How does an antibody grip a surface made of lysines, arginines and glutamines, with cysteines, glycines and a few greasy side chains among them? Charges, polar groups and exposed backbone all give up water when covered, and each needs something in return. That is the problem posed by this site on a DUF951 domain-containing protein from Actinomycetota.

The target sequence is: MIRIVPIKVGDQVKLKKPHPCGANDWRVIKLGMDIGLQCQKCGRQVRLLRRDFDRRFRGHLDGLDRNGDSLDGNLEGEV

The starting antibody Fv is: VH: EVQLVESGAEVKKPGASVKVSCKASGYTFTEYELTWVRQAPGQGLEWMGWIFPKNGNTNYAQRLQGRVTMTTDTSTSTAYMELRSLRSDDTAVYYCARGPVISNNESDTSFQPWGQGTLVTVSS VL: DIQMTQSPSSLSASVGDRVTITCRASQSVEYELNWYQQKPGKAPKLLISAASYLQSGVPSRFSGSGSGTDFTLTISSLQPDDFATYYCQQIYGVRLTFGQGTKLEIK

In silico complex, binder last:
């Protein structure tokens, strides 16, 4: 099942793997064939191919960790 | 044009401190990591540390822990590197450089601009 | 810290020669490796980013390859302007370490 998650510049996201500095708080800084991300702790910029980003994506930070609500309106993780 | 302009050369005695400035222009200063690198005469490049101006977070080279402080003044787009308890082996050219940057265009040459370098001489 | 080791430390070559400089990381840095050229009295100049992406204005005789721990900078036909010291730098880790440098002298 392919999930389509709206991503826009300025979004904060969590990935499967944290940056080597230890943080897992990424701001989207570039969209296109590649996704540009910036670690919010150290400022380091990383480029991922779109398919790599989609595979590593683990959610928007502001919507998923605070209330348990899904930003896409689907509460599959209620257990 | 992205530019980094450093302060002038300094002569110091052992035990003193030095503070080198790096004035940035041509880009949004707070959005990019800024790195300090030094090079002793006839030697290679030694990474000293970085600062992220947006939040003031830093990381320093292990051998410089406790002696170095990196700061910024975002109102003037200026970075500072202070090295304390100077020794003769701190004699070097000190460079600032914008940290690693995602290229928006593969033909774009706007990567890691470097300052012109600041010679700090430590002698008794 | 990730240690970067360049080989050779220095070399002499003739105009027109193919020159190869290697850089080895103490652990994987994926593709996050830069190559710099530095001439006496000047700041370093970025030649190659992400192991293989040639920077604009850099002659096409320069190329980079490798990933993980082993990387190569190649000059396919050495020119007089290529006399310089070359450095690799990993940008994968939190601390951005350089190789020790390779001094290239033209015979």

Every structure and binding outcome here comes from computation, and none from experiment. Numbering runs sequentially along each chain. Each mutant is built on the best design so far, the incumbent, and compared with it.

Problem: Does heavy-chain N55E improve predicted binding over the starting design?

Solution: No, predicted binding declines sharply. N55, in CDR-H2, hydrogen-bonds to the backbone of target Q40 and K41, and the mutant finds no reliable binding pose. Glutamate is longer and cannot donate a hydrogen bond, so it may be unable to stand in for the amide.

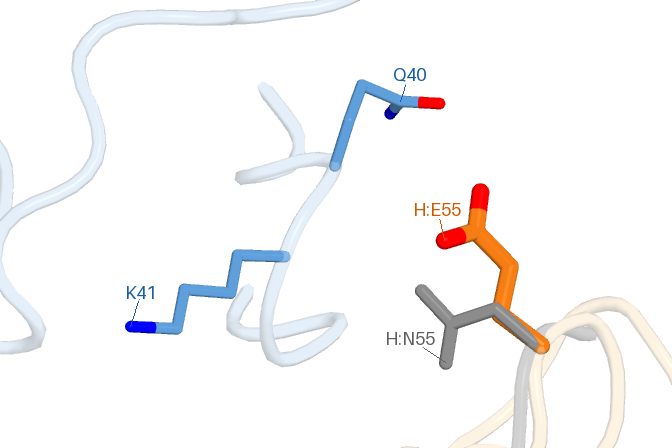
Heavy-chain N55E laid onto the earlier pose near target Q40 and K41, with the old side chain gray, the new one orange and target residues blue. Only one of the repeated predictions is pictured each time, with dashes for its possible hydrogen bonds; only those that persist from model to model count as bonds in the text.

Problem: What does heavy-chain F52H do to binding?

Solution: It greatly impairs predicted binding. F52, also in CDR-H2, rests against target C42 and G43; with histidine, the complex cannot be placed with confidence. A smaller, more polar ring probably covers this patch less well.

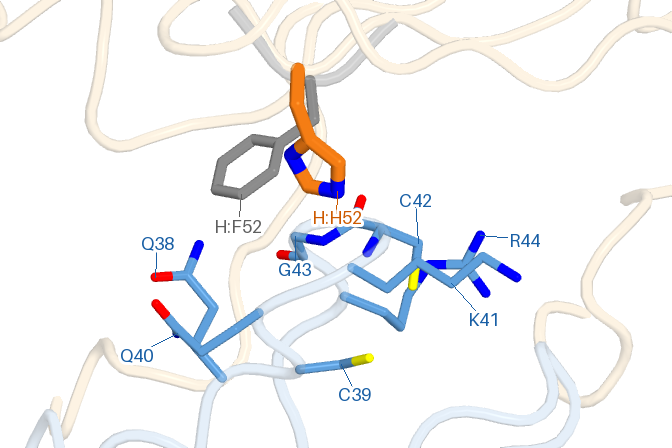
Heavy-chain F52H laid onto the earlier pose, beside target C42 and G43.

Problem: What would you expect from heavy-chain Y32T?

Solution: Expect stronger binding, probably. In CDR-H1, Y32 packs against target Q45, whereas threonine only grazes it, and light-chain L96 loses its packing on target R44. These lost contacts do not explain the gain. Y32T becomes the incumbent.

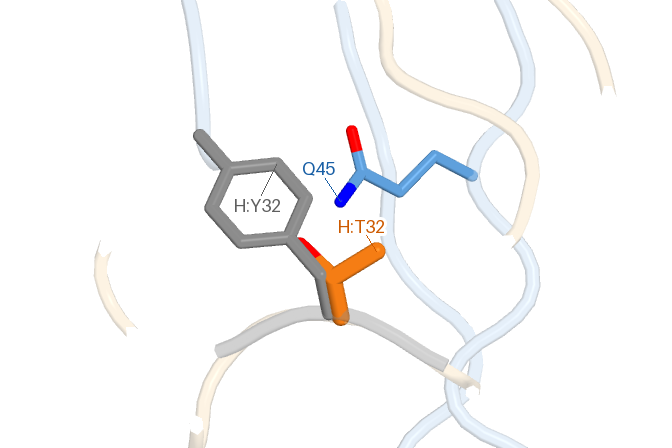
Heavy-chain Y32T beside target Q45.

Problem: Does heavy-chain F52Y/N57P bind better than the incumbent?

Solution: No, predicted binding falls steeply. In the incumbent, F52 covers target Q40, C42 and G43, and N57 hydrogen-bonds to the backbone of target K41. The mutant has no dependable pose. Proline removes the amide and constrains CDR-H2, a plausible cause, but the two swaps cannot be judged separately.

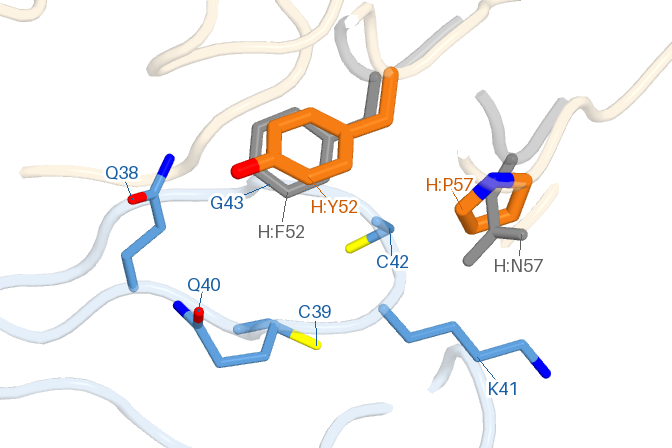
Heavy-chain F52Y/N57P laid onto the earlier pose, along target Q38 to G43.

Problem: How does heavy-chain N55S/light-chain I91V affect binding?

Solution: It severely impairs predicted binding, leaving the pose uncertain. Serine may be too short to reach the target Q40 and K41 backbone as N55 does. I91, in CDR-L3, bonds to target R44 through its own backbone, which valine could in principle still do. Either swap may contribute.

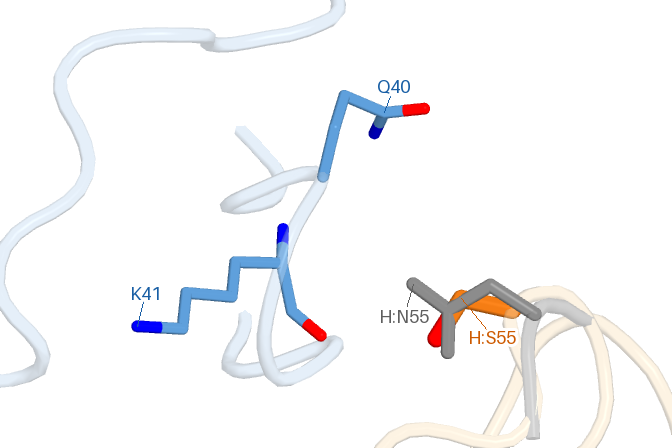
Heavy-chain N55S laid onto the earlier pose, near target Q40 and K41.

Problem: What should we expect from heavy-chain W50P/light-chain L96R?

Solution: Expect much weaker binding, most likely. W50 packs against target C42 and L96 brushes target R44, but no convincing arrangement emerges for the mutant. One swap removes a broad ring and the other brings positive charge toward an arginine, so both are suspect.

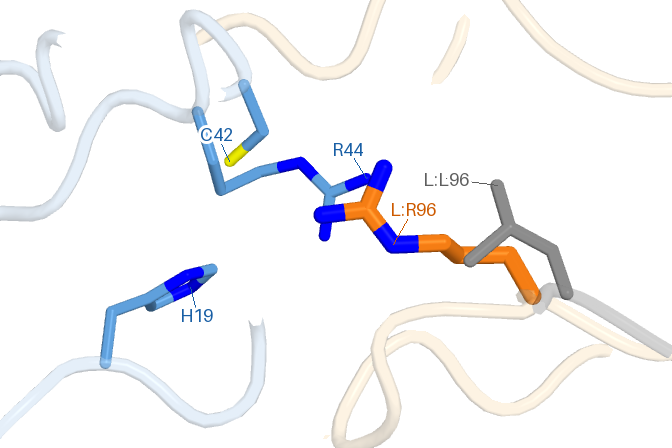
Light-chain L96R laid onto the earlier pose, near target H19, C42 and R44.

Problem: Is heavy-chain I102V/N104P an improvement on the incumbent?

Solution: No, predicted binding drops a long way. In CDR-H3, I102 lies across target I29, Q45, V46 and R47 and makes a backbone hydrogen bond to Q45, while N104 just reaches target K30. The mutant settles into no clear pose. Valine may fill the space less well, or proline may bend the loop away.

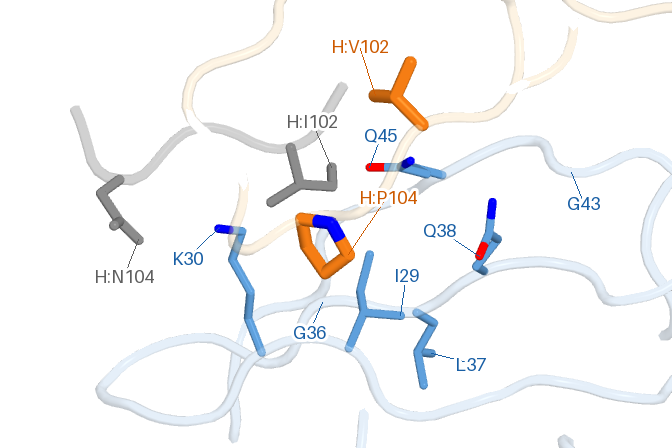
Heavy-chain I102V/N104P laid onto the earlier pose, near target I29, K30 and Q45.

Problem: What is the effect of heavy-chain G99E?

Solution: It badly impairs predicted binding, and no trustworthy pose remains. G99 has no lasting contact with the target, so contacts offer no explanation. Perhaps the base of CDR-H3 needs glycine's flexibility or small size.

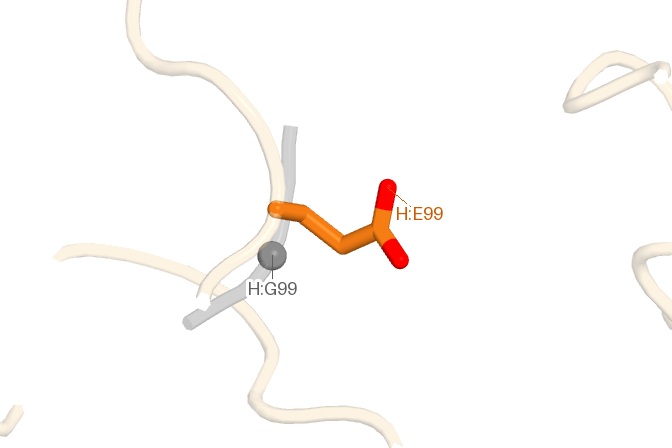
Heavy-chain G99E, with no target residue close enough to be drawn.

Problem: What would happen with heavy-chain K54D?

Solution: Expect weaker binding, probably. K54, in CDR-H2, sits near the like charge of target R27, yet aspartate forms no steady contact in its place. Heavy-chain E33 gains packing on target C42 and G43, and light-chain Y53 on target R47, but heavy-chain S103 loses its backbone hydrogen bond to R47. Reversing a charge does not guarantee a salt bridge.

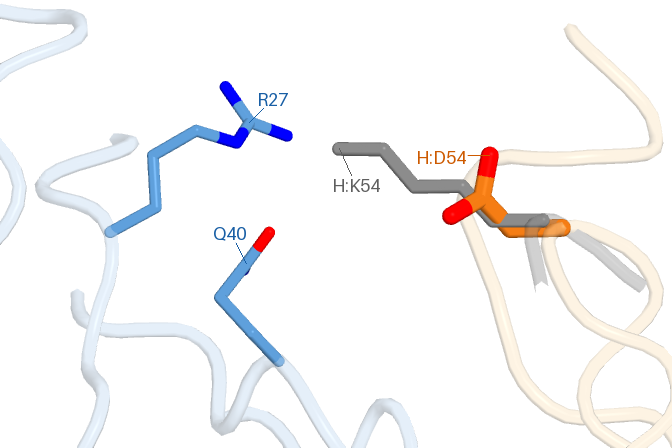
Heavy-chain K54D near target R27 and Q40.

Problem: Does heavy-chain F52Y/light-chain L96Y improve binding?

Solution: No, predicted binding declines steeply, with no well-defined pose. F52 covers target Q40, C42 and G43, and L96 lightly touches target R44. Enlarging both may crowd this short stretch of the target, though we cannot say which swap is responsible.

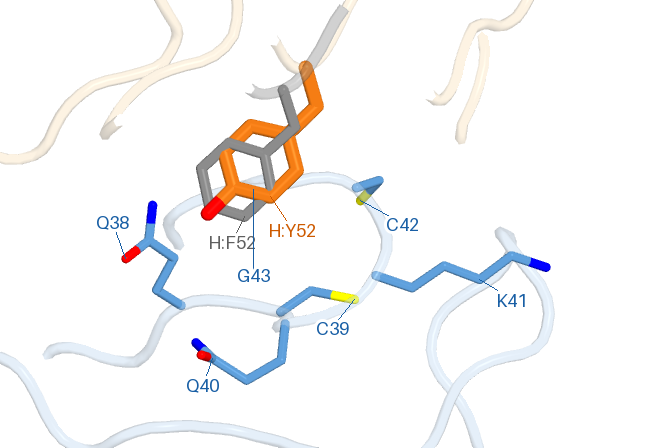
Heavy-chain F52Y beside target Q38 to G43.

Problem: What does heavy-chain K54Y do to binding?

Solution: It greatly impairs predicted binding. Tyrosine removes the positive charge near target R27, but the mutant cannot be positioned reliably. As with aspartate, relieving the apparent repulsion does not pay.

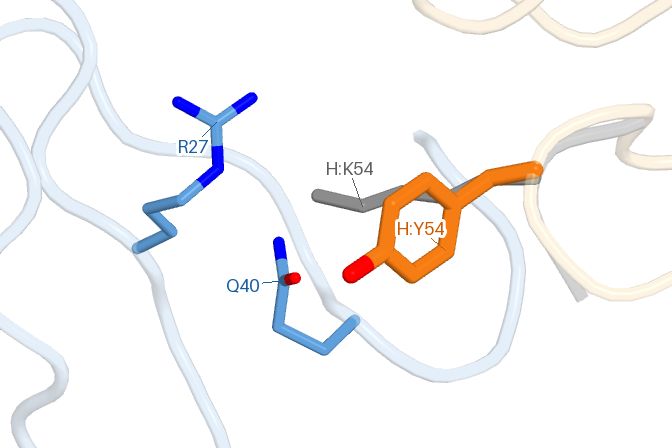
Heavy-chain K54Y laid onto the earlier pose, near target R27 and Q40.

Problem: What would you expect from heavy-chain K54E?

Solution: Expect far weaker binding, in all likelihood. Glutamate could reach further toward target R27 than aspartate, yet no credible pose appears. Short acid, long acid and aromatic ring all lose to lysine, for reasons the contacts do not reveal.

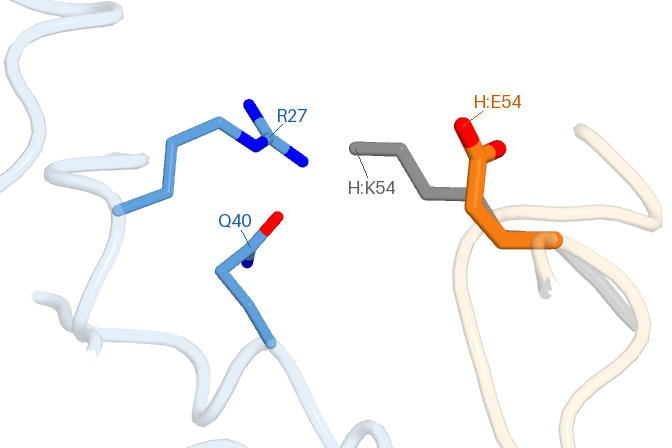
Heavy-chain K54E laid onto the earlier pose, near target R27 and Q40.

Problem: Does heavy-chain F52Y/N105D bind better than the incumbent?

Solution: Yes, predicted binding improves. Y52 keeps the packing on target C42 and G43, gives up that on Q40, and adds a hydrogen bond to target Q38. Position 105, in CDR-H3, has no steady contact before or after. The hydroxyl may help, as may extra negative charge facing a basic site, but neither swap is tested alone. Since tyrosine is tolerated here, its earlier partners look more suspect. Both swaps join Y32T in the incumbent.

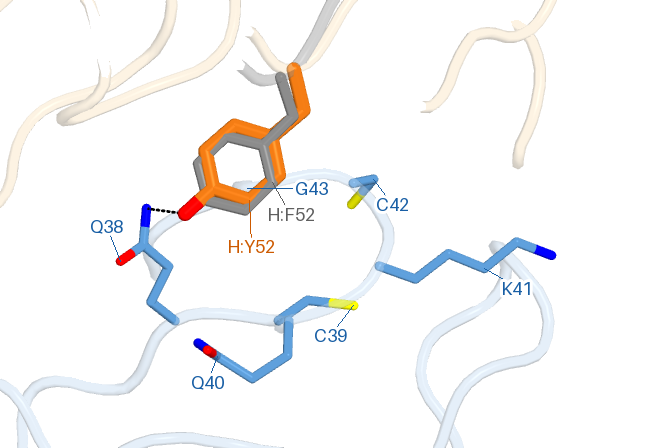
Heavy-chain F52Y beside target Q38, C42 and G43.

Problem: How does heavy-chain V101Q affect binding?

Solution: It impairs predicted binding. Valine and glutamine alike only skim target Q45 from CDR-H3. Heavy-chain Y52 gains packing on target K41, and light-chain G93 and V94 gain backbone bonds to target R44, but heavy-chain E31 loses its backbone bond to Q45. The contacts give no clear cause; branched valine may simply brace the loop better.

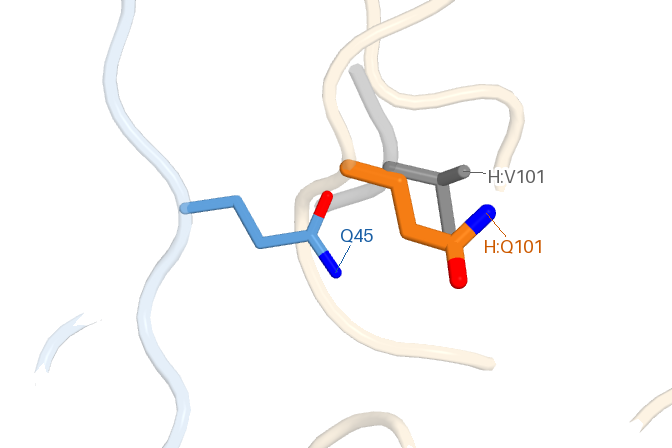
Heavy-chain V101Q beside target Q45.

Problem: What should we expect from heavy-chain S103G/light-chain L96F?

Solution: Expect much weaker binding, probably. S103 makes a backbone hydrogen bond to target R47, whereas glycine merely grazes target K30. F96 packs on target R44, as leucine does in the incumbent. Heavy-chain E33 gains contacts along target C42 to R44, but heavy-chain E31 loses its bond to target Q45 and heavy-chain D108 its salt bridge to R47. Glycine may loosen CDR-H3, though the larger ring could share the blame.

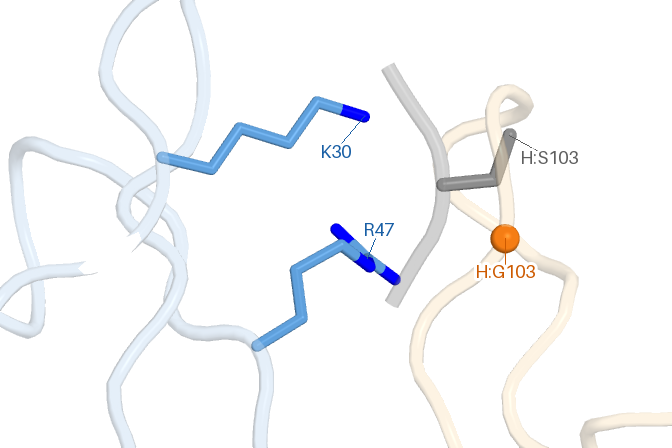
Heavy-chain S103G near target K30 and R47.

Problem: Does heavy-chain P100K/S103F improve binding?

Solution: No, predicted binding falls sharply, and the pose becomes uncertain. P100 packs against target R44, and S103 holds target R47 through its backbone. Lysine trades a rigid ring for a like charge beside R44, while phenylalanine adds bulk. Either could dislodge CDR-H3.

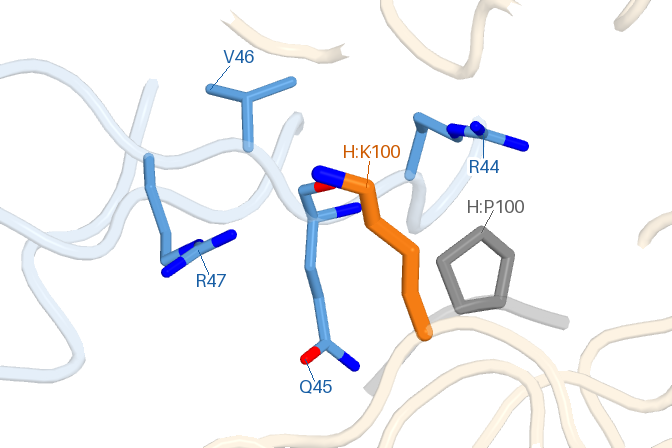
Heavy-chain P100K laid onto the earlier pose, along target R44 to R47.

Problem: What does heavy-chain E33Q do to binding?

Solution: It enhances predicted binding. E33, in CDR-H1, forms a salt bridge with target R44. Glutamine instead hydrogen-bonds to R44 and to the backbone of target C42, and packs along C42, G43 and R44. An amide both donates and accepts, and is cheaper to bury than a carboxylate, which may explain the gain.

Elsewhere, heavy-chain V101 and I102 gain packing on target Q45 and G36 respectively, and light-chain G93 gains a backbone bond to R44. Heavy-chain E31, N55 and D108 lose their respective links to target Q45, Q40 and R47. E33Q is carried into the incumbent.

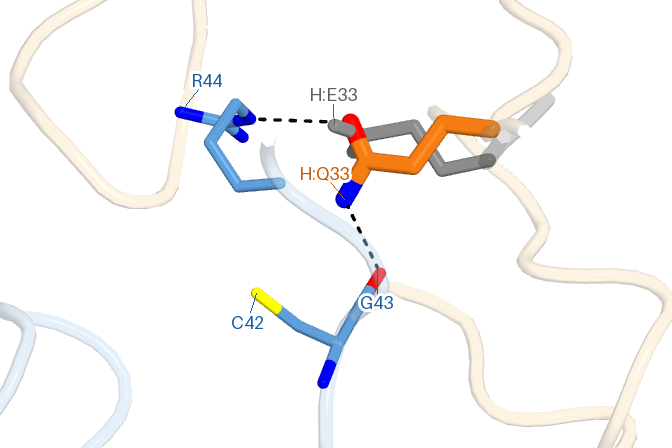
Heavy-chain E33Q beside target C42, G43 and R44.

Problem: What would you expect from light-chain L96R?

Solution: Expect far weaker binding, most likely. Leucine packs against target R44, while arginine sets a like charge beside it. Light-chain E32 gains a salt bridge to R44 and light-chain I91 packs on it, but heavy-chain Q33 and light-chain V94 lose their hydrogen bonds to it. Repulsion plausibly disturbs the pocket, which also fits the earlier mutant containing this swap.

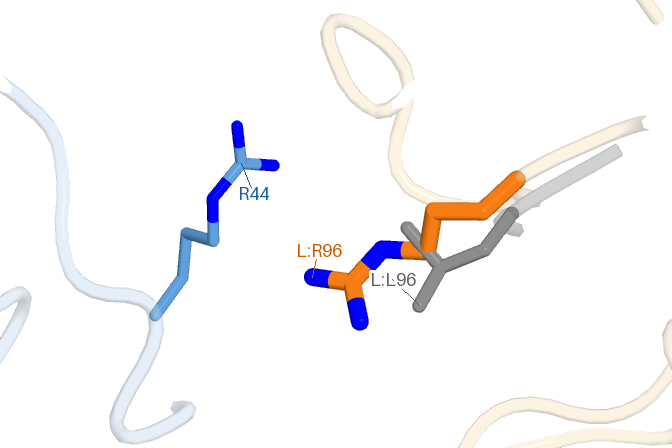
Light-chain L96R beside target R44.

The best design overall is therefore heavy-chain Y32T/E33Q/F52Y/N105D, with the light chain unchanged. Its modelled interface is confident, and it is predicted to bind far better than the start.

Its sequence is: VH: EVQLVESGAEVKKPGASVKVSCKASGYTFTETQLTWVRQAPGQGLEWMGWIYPKNGNTNYAQRLQGRVTMTTDTSTSTAYMELRSLRSDDTAVYYCARGPVISNDESDTSFQPWGQGTLVTVSS VL: DIQMTQSPSSLSASVGDRVTITCRASQSVEYELNWYQQKPGKAPKLLISAASYLQSGVPSRFSGSGSGTDFTLTISSLQPDDFATYYCQQIYGVRLTFGQGTKLEIK

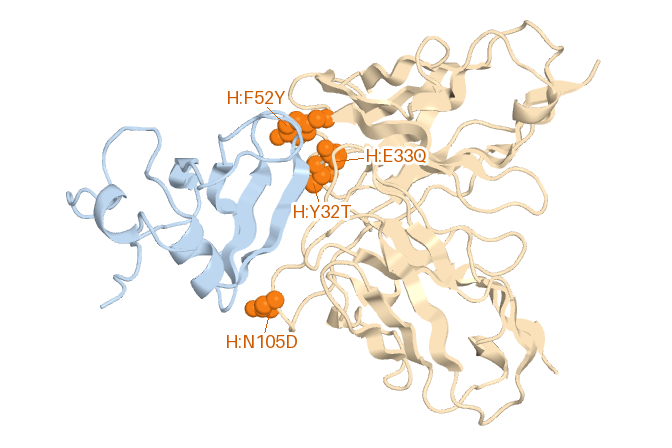
The final complex, with the target pale blue, the binder pale orange and side chains that differ from the start as orange spheres.

So what does this target want? The predictions favor surrounding target R44 with uncharged partners: glutamine at heavy-chain 33, proline at heavy-chain 100, leucine at light-chain 96, and the backbone of light-chain I91, G93 and V94. For target K41 to G43, they favor asparagines at heavy-chain 55 and 57 to meet the backbone, and large aromatic rings at 50 and 52 to cover C42 and G43. The Y52 bond to target Q38 is absent from the final model, so packing looks like its steadier role.

Along target Q45 to R47, they favor heavy-chain V101 and I102 for nonpolar packing, with backbone bonds from I102 and S103. At the edges, light-chain Y92 and V94 rest on target P20, and light-chain E30 pairs with target R56. Heavy-chain T32, K54 and G99 are preferred for reasons the contacts leave open.

The predictions argue against positive charge beside target R44, and against adding acids merely because the site is basic. New prolines in the binding loops also look risky, although they are only tested alongside other swaps.